# Minibinder substitutions against a Sphingomonadales DUF3489 protein

The target was a DUF3489 domain-containing protein from Sphingomonadales.

Target sequence: MTASPKTSATSAPPSKIEQVLALLGQEQGATLAEITELTGWLPHTARAALTGLRKKGHTITKGKRDKVTCYSISGQS

Starting binder: SSAFMDLSPKNRKIIEKIMGDILKYIKRLRKRNGGKKFSKKEIRAIAREAFAVLLKQNGAAHLRGEGEEDAIEAIVEEFEDQ

Backbone model:
């Protein structure tokens, strides 16, 4: 491999976790169904991931959207 | 302990399978118990005991404490939304 020009802050496609974080950051948040549709995960897998994100310091809150539980992430610095 | 999503793909799949089995088990227990809902404390205890057994049965005792806490809380939450 010949040396190439340096790569700027160009990112690879986002991981499933990064996609979930982006979805949770939307004003309306995300339902579990929306998370599973985005990722292809099983519902219990998605819940375990959300618990893990909370442990990493993300403030993930549960709310209701049209009587369906939804998850939202607060802005964290 | 490690977060569930920090596990290798192989280990995560093992935990995911075990979670599915526990969910089915608790649903069967609830059905046989006349549909009586279990408290969070009861579900946590049932799931923890079942995890210990199923990890051993799957040759995965080394995964004890690895993503298990996240998995147990996910199981508890599954029954909270009912």
């Amino acid at each position: 491999m010949t040396a190439s020009p340096k790569t700027s802050a160009t990112s690879a496609p986002p991981s499933k976790i990064e996609q979930v974080l982006a979805l949770l950051g939307q004003e309306q948040g995300a339902t579990l169904a929306e998370i599973t549709e985005l990722t292809g995960w099983l519902p219990h897998t998605a819940r375990a991931a959300l618990t893990g994100l909370r442990k990493k310091g993300h403030t993930i809150t549960k709310g209701k959207r049209d009587k369906v539980t939804c998850y939202s992430i607060s802005g964290q610095s | 302990s490690s977060a569930f999503m920090d596990l290798s793909p192989k280990n995560r799949k093992i935990i995911e399978k075990i979670m599915g089995d526990i969910l089915k088990y608790i649903k069967r227990l609830r059905k046989r118990n006349g549909g009586k809902k279990f408290s969070k404390k009861e579900i946590r205890a049932i799931a923890r005991e079942a995890f210990a057994v199923l990890l051993k049965q799957n040759g995965a005792a080394h995964l004890r404490g690895e993503g298990e806490e996240d998995a147990i809380e996910a199981i508890v939450e599954e029954f909270e939304d009912q």

All structures and binding outcomes here were computed predictions, not measurements.

## Helices 1 and 3 at the target's H44, R47 and K55

The first mutant combined A to V at position 61, H to F at 62 and E to V at 78. Only E78 had steady contact, a salt bridge to the target's R47. Introduced into the binder, these substitutions conserved predicted affinity, and the starting design was kept. V78 only grazed the target's H44 and R47, suggesting that this bridge was dispensable.

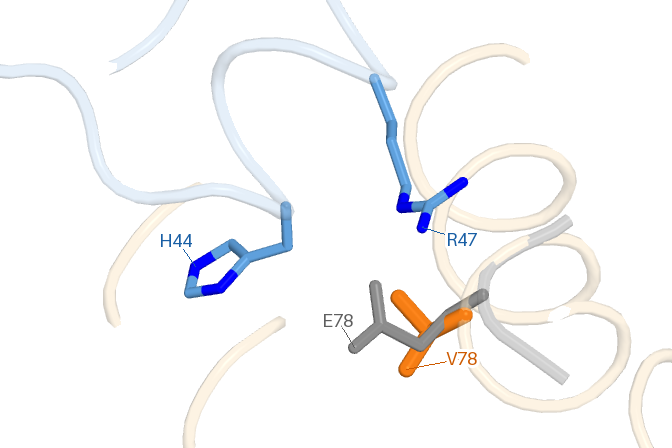
E to V at position 78 beside the target's H44 and R47, with the old side chain gray, the new one orange and target residues blue. In every panel, a dashed line is a polar contact in that particular model; the text follows the consensus of the predictions, so the two can differ.

Next came D to N at position 6, L to A at 23 and E to R at 78, which had touched the target's K56, H44 and R47, respectively. The binder ended up with far worse predicted binding. No reliable complex emerged. R78 may have repelled R47, though the other substitutions also removed charge or bulk.

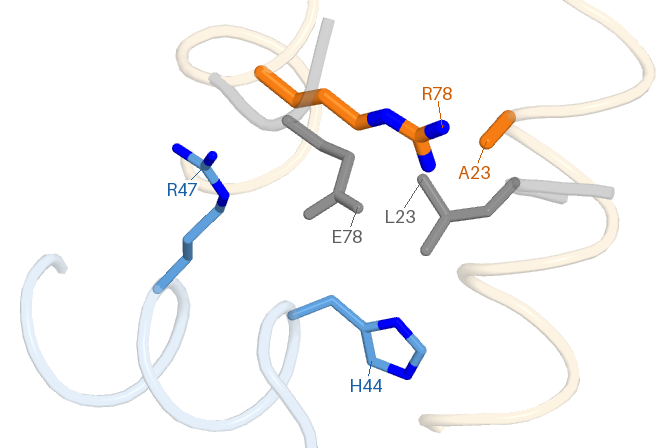
E to R at position 78 and L to A at 23, with the target's H44 and R47.

E to H at position 16 accompanied E to K at 77. E16 had hydrogen-bonded to the target's H44 and T45, while E77 had paired with its R47 and K62. Set against the best design so far, predicted affinity came out far behind. The placement was uncertain, plausibly because both acidic anchors were gone.

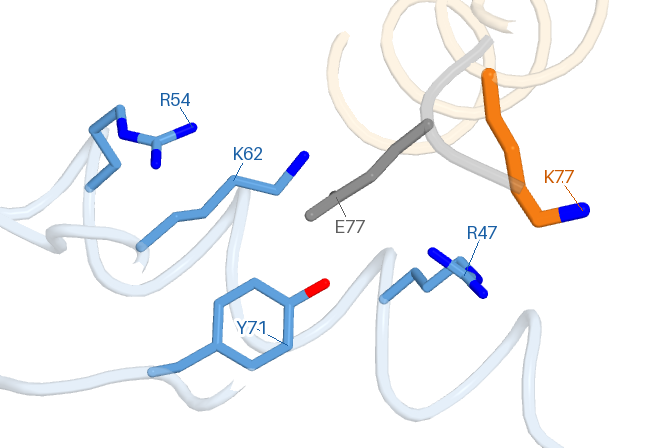
E to K at position 77, with the target's R47, R54, K62 and Y71.

E to Y at position 69 and E to T at 78 replaced salt bridges to the target's K55 and R47. Together they improved predicted affinity and were carried forward. Y69 lay against the target's T51 and K55, and T78 hydrogen-bonded to R47. Added aromatic surface and a compact polar partner may have outweighed the lost charges.

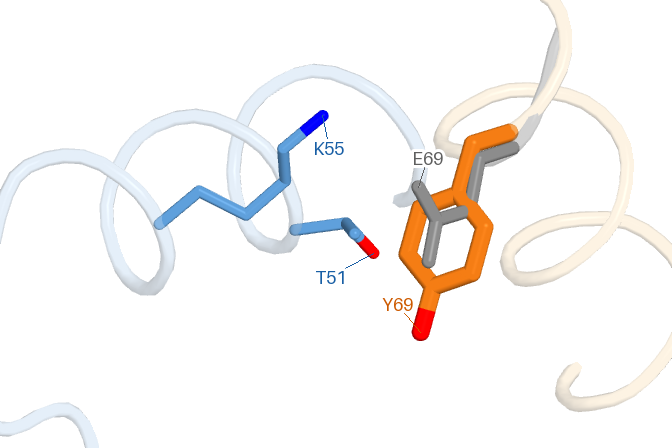
E to Y at position 69, with the target's T51 and K55.

M to Q at position 19 and A to G at 74 altered residues resting on the target's H44 and on its R47 and A48, respectively. This mutant was predicted to bind far worse. Q19 gained a hydrogen bond to the H44 backbone, but G74 only skimmed the target. Glycine probably cost both packing and helix stability.

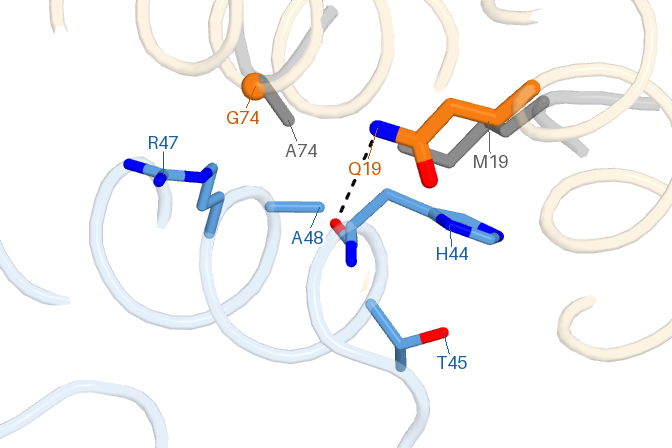
M to Q at position 19 and A to G at 74, with the target's H44, T45, R47 and A48.

## The target's W41 to A49 stretch and neighboring charges

E to K at position 16, which had engaged the target's L42, H44 and T45, came with Q to K at the noncontacting position 82. Computed affinity fell far behind the best design so far. The complex was poorly defined. Lysine cannot accept hydrogen bonds as glutamate does, which likely mattered at the start of this target helix.

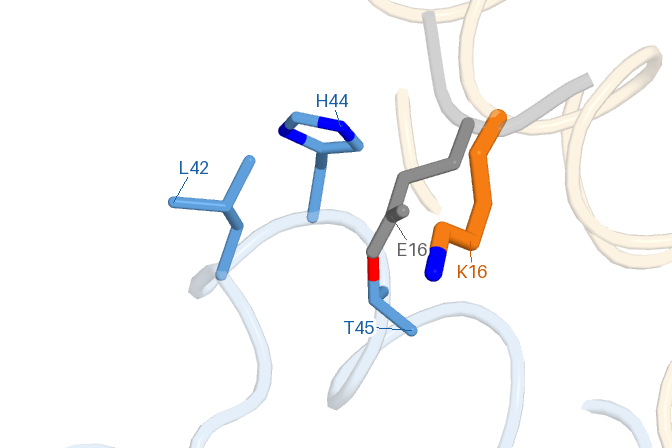
E to K at position 16, with the target's L42, H44 and T45.

Another mutant carried M to Q at position 5, Y to K at 69 and E to K at 77. M5 had contacted the target's I17, W41 and A49, Y69 its T51 and K55, and E77 its R47, K62 and Y71. The substitutions severely compromised predicted affinity. No dependable arrangement was found, perhaps because the new lysines faced positive target residues.

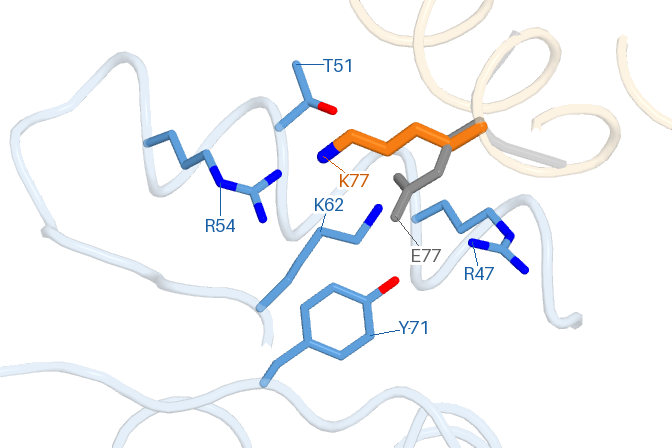
E to K at position 77, laid onto the earlier design's pose, with the target's R47, T51, R54, K62 and Y71.

M to F at position 5, E to L at 16 and T to A at 78 changed the contacts with the target's I17 patch, H44 region and R47. The binder ended up far weaker in the prediction. Its position was unresolved. Neither L16 nor A78 could make side-chain hydrogen bonds, a possible cause.

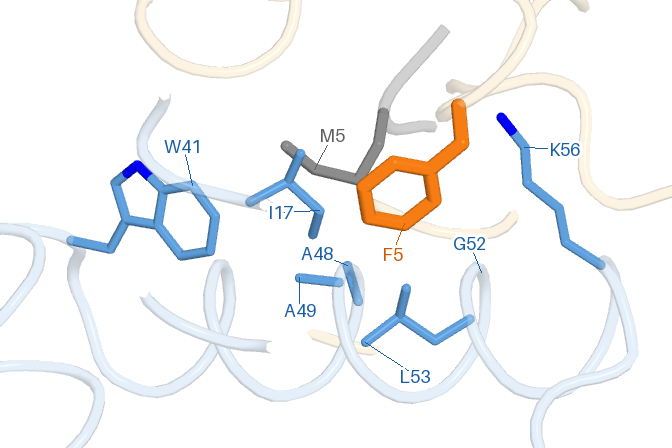
M to F at position 5, with the target's I17, W41, A48, A49, G52, L53 and K56.

M to A at position 5 was paired with T to V at 78, again replacing partners of the target's I17 patch and R47. Predicted affinity came out behind the best design so far. A5 touched the target's I17 and L53, and the binder's R12 reached its W41 and T45. V78 met R47 without a hydrogen bond, but either substitution could have been responsible.

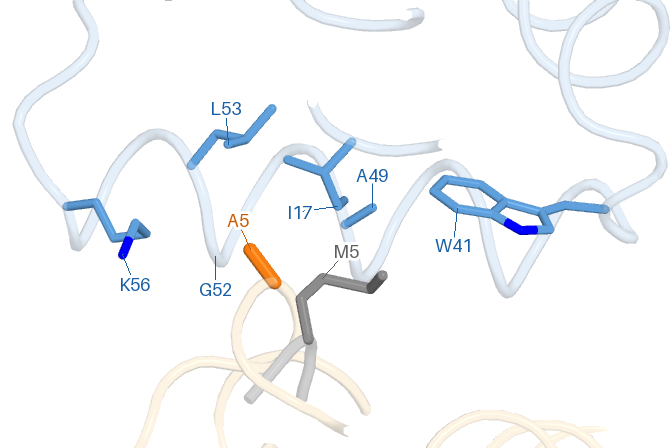
M to A at position 5, with the target's I17, W41, A49, G52, L53 and K56.

E to Y at position 16, E to K at 73 and E to R at 80 removed hydrogen bonds to the target's H44 and T45, a faint contact with its T51 and a bridge to its K62. They sharply reduced predicted affinity. No convincing binding mode remained, consistent with a basic surface disfavoring added positive charge.

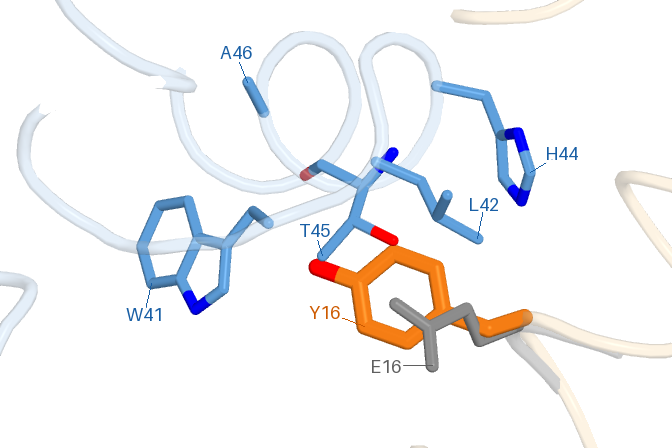
E to Y at position 16, laid onto the earlier design's pose, with the target's W41, L42, H44, T45 and A46.

F to I at position 4, which had covered the target's T45 and A48, joined E to M at 16, the partner of its H44 and T45. Modelled binding ended up far worse. The complex was again uncertain. Methionine offered glutamate's reach without its carboxylate, although losing the F4 ring may also have contributed.

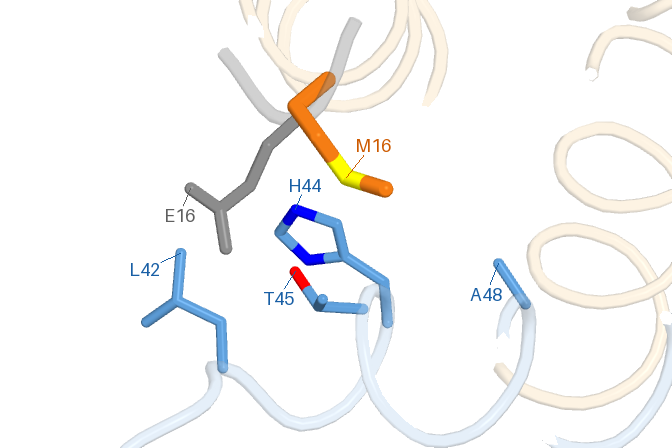
E to M at position 16, with the target's L42, H44, T45 and A48.

## Helix 3 and the binder's termini

E to R at position 73 and E to D at 80 replaced a glancing contact with the target's T51 and a bridge to its K62. Predicted affinity trailed the best design so far by a wide margin. R73 settled against T51, but the shorter D80 lost steady contact and the binder's E77 lost its bridges to R47 and K62. Disruption of that network was the likely cause.

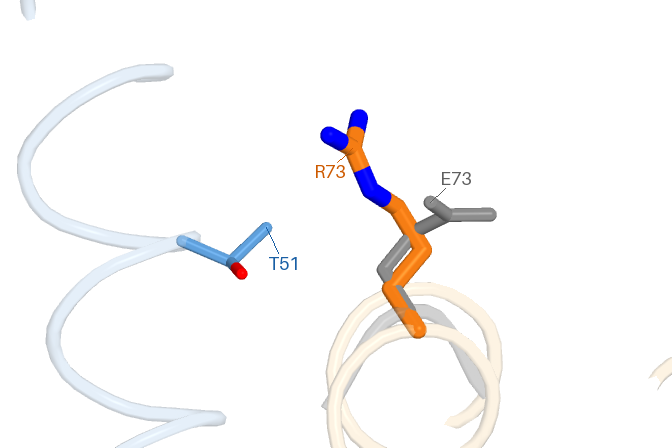
E to R at position 73, with the target's T51.

I to M at position 15, K to R at 31 and Q to E at 82 involved no residue in steady contact with the target. They improved predicted affinity and were retained. The new residues made no lasting contacts either, so the interface did not explain the gain. Extra negative charge may have helped at a distance.

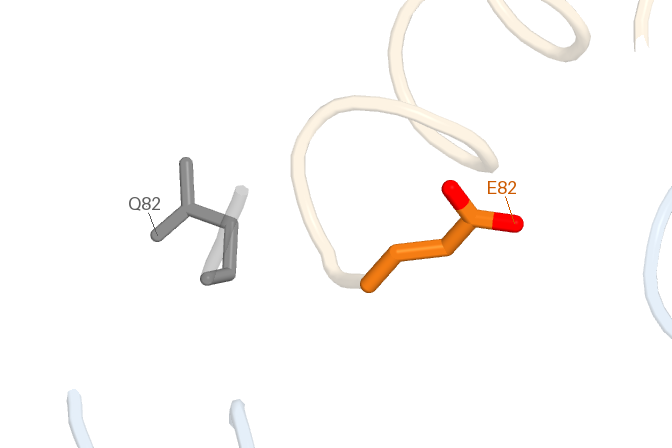
Q to E at position 82, with the old binder laid onto the new pose and no target residue near enough to draw.

S to D at position 1, E to L at 77 and T to Y at 78 affected a slight contact with the target's K55 and polar bonds to its R47, K62 and Y71. The binder ended up far worse in predicted binding. D1 remained marginal, L77 touched R47 and Y71, and Y78 leaned on R47. Packing apparently could not replace the polar network.

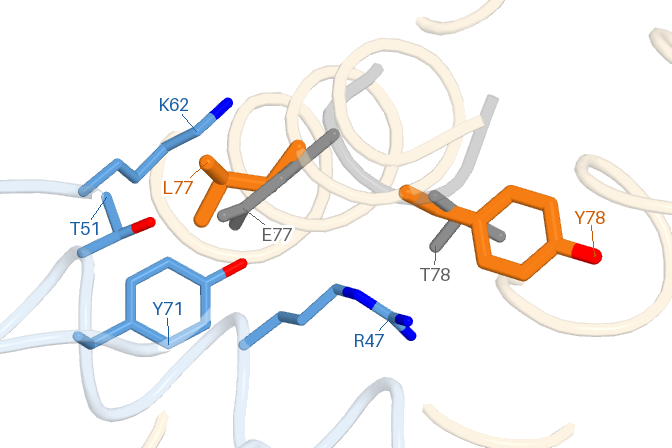
E to L at position 77 and T to Y at 78, with the target's R47, T51, K62 and Y71.

S to D at position 1 returned with D to K at 6 and A to T at 71. S1 and A71 had brushed the target's K55 and A48, while D6 had paired with its K56. Computed affinity came out far behind the best design so far. Neither K6 nor T71 held a contact, and the binder's M5 slipped off the target's G52 and K56. Charge reversal probably loosened this loop.

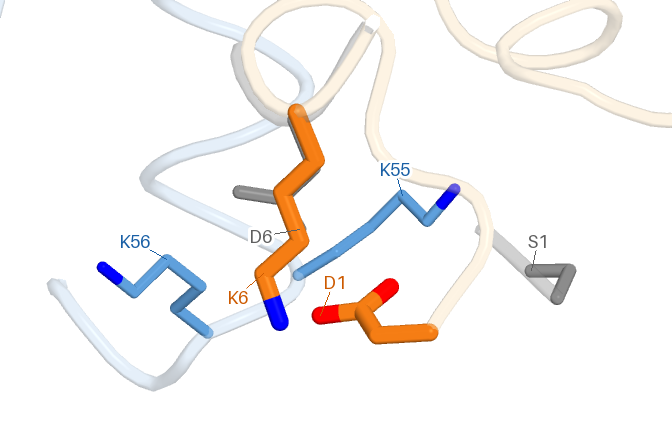
S to D at position 1 and D to K at 6, with the old binder laid onto the new pose, beside the target's K55 and K56.

A to S at position 3, M to A at 5 and P to D at 9 were combined. A3 had grazed the target's K55, M5 had contacted its I17, A49, G52, L53 and K56, and P9 had no steady partner. The substitutions improved predicted affinity and were kept. S3 hydrogen-bonded to the G52 backbone, A5 sat against G52 and L53, and the binder's S2 gained a backbone hydrogen bond to K55. The loop seemed to have reseated, although the binder's Y69 left the target's T51. Since A5 had also appeared in a weaker mutant, its value probably depended on context.

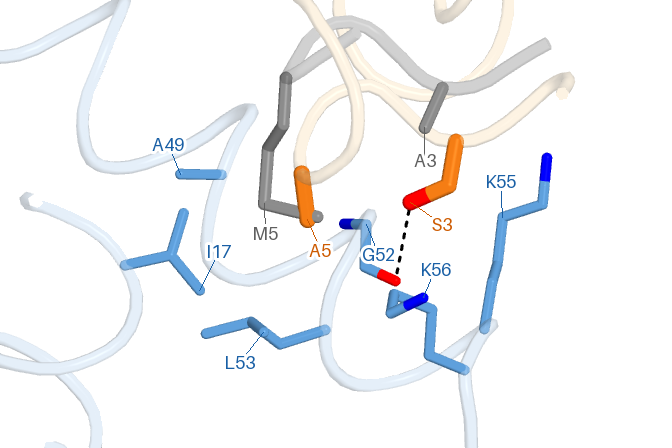
M to A at position 5 and A to S at 3, with the target's I17, A49, G52, L53, K55 and K56.

## The interface as a whole

That mutant was the best overall, with a confidently modelled interface and far better predicted binding than the start.

Final binder: SSSFADLSDKNRKIMEKIMGDILKYIKRLRRRNGGKKFSKKEIRAIAREAFAVLLKQNGAAHLRGEGEYDAIEAIVETFEDE

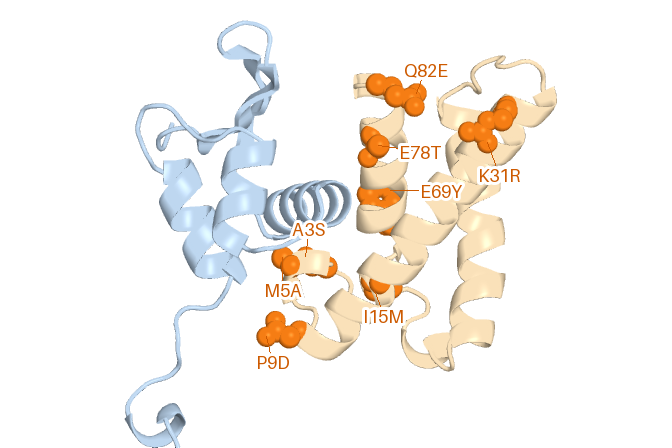
The final complex, with the target pale blue, the binder pale orange and side chains differing from the start as orange spheres.

The predictions favored acidic binder residues facing the target's basic ones: E77 and D81 at R47 and K62, D70 at K55, and D6 at K56. They also favored E16 for hydrogen bonding around the target's L42, H44 and T45. Every mutant replacing E16 or E77 was predicted to bind far worse, although none changed either alone.

Nonpolar binder residues covered the target's H44 to A49 helix face: aromatic F4, larger aliphatic M19 and L23, and small A74. The best design also placed small S3 and A5 near the target's G52, and a compact hydroxyl, T78, at its R47.

The predictions argued against exchanging the binder's acids for lysine or arginine, putting glycine at position 74, or trading the carboxylates at 16 and 77 for hydrophobic bulk.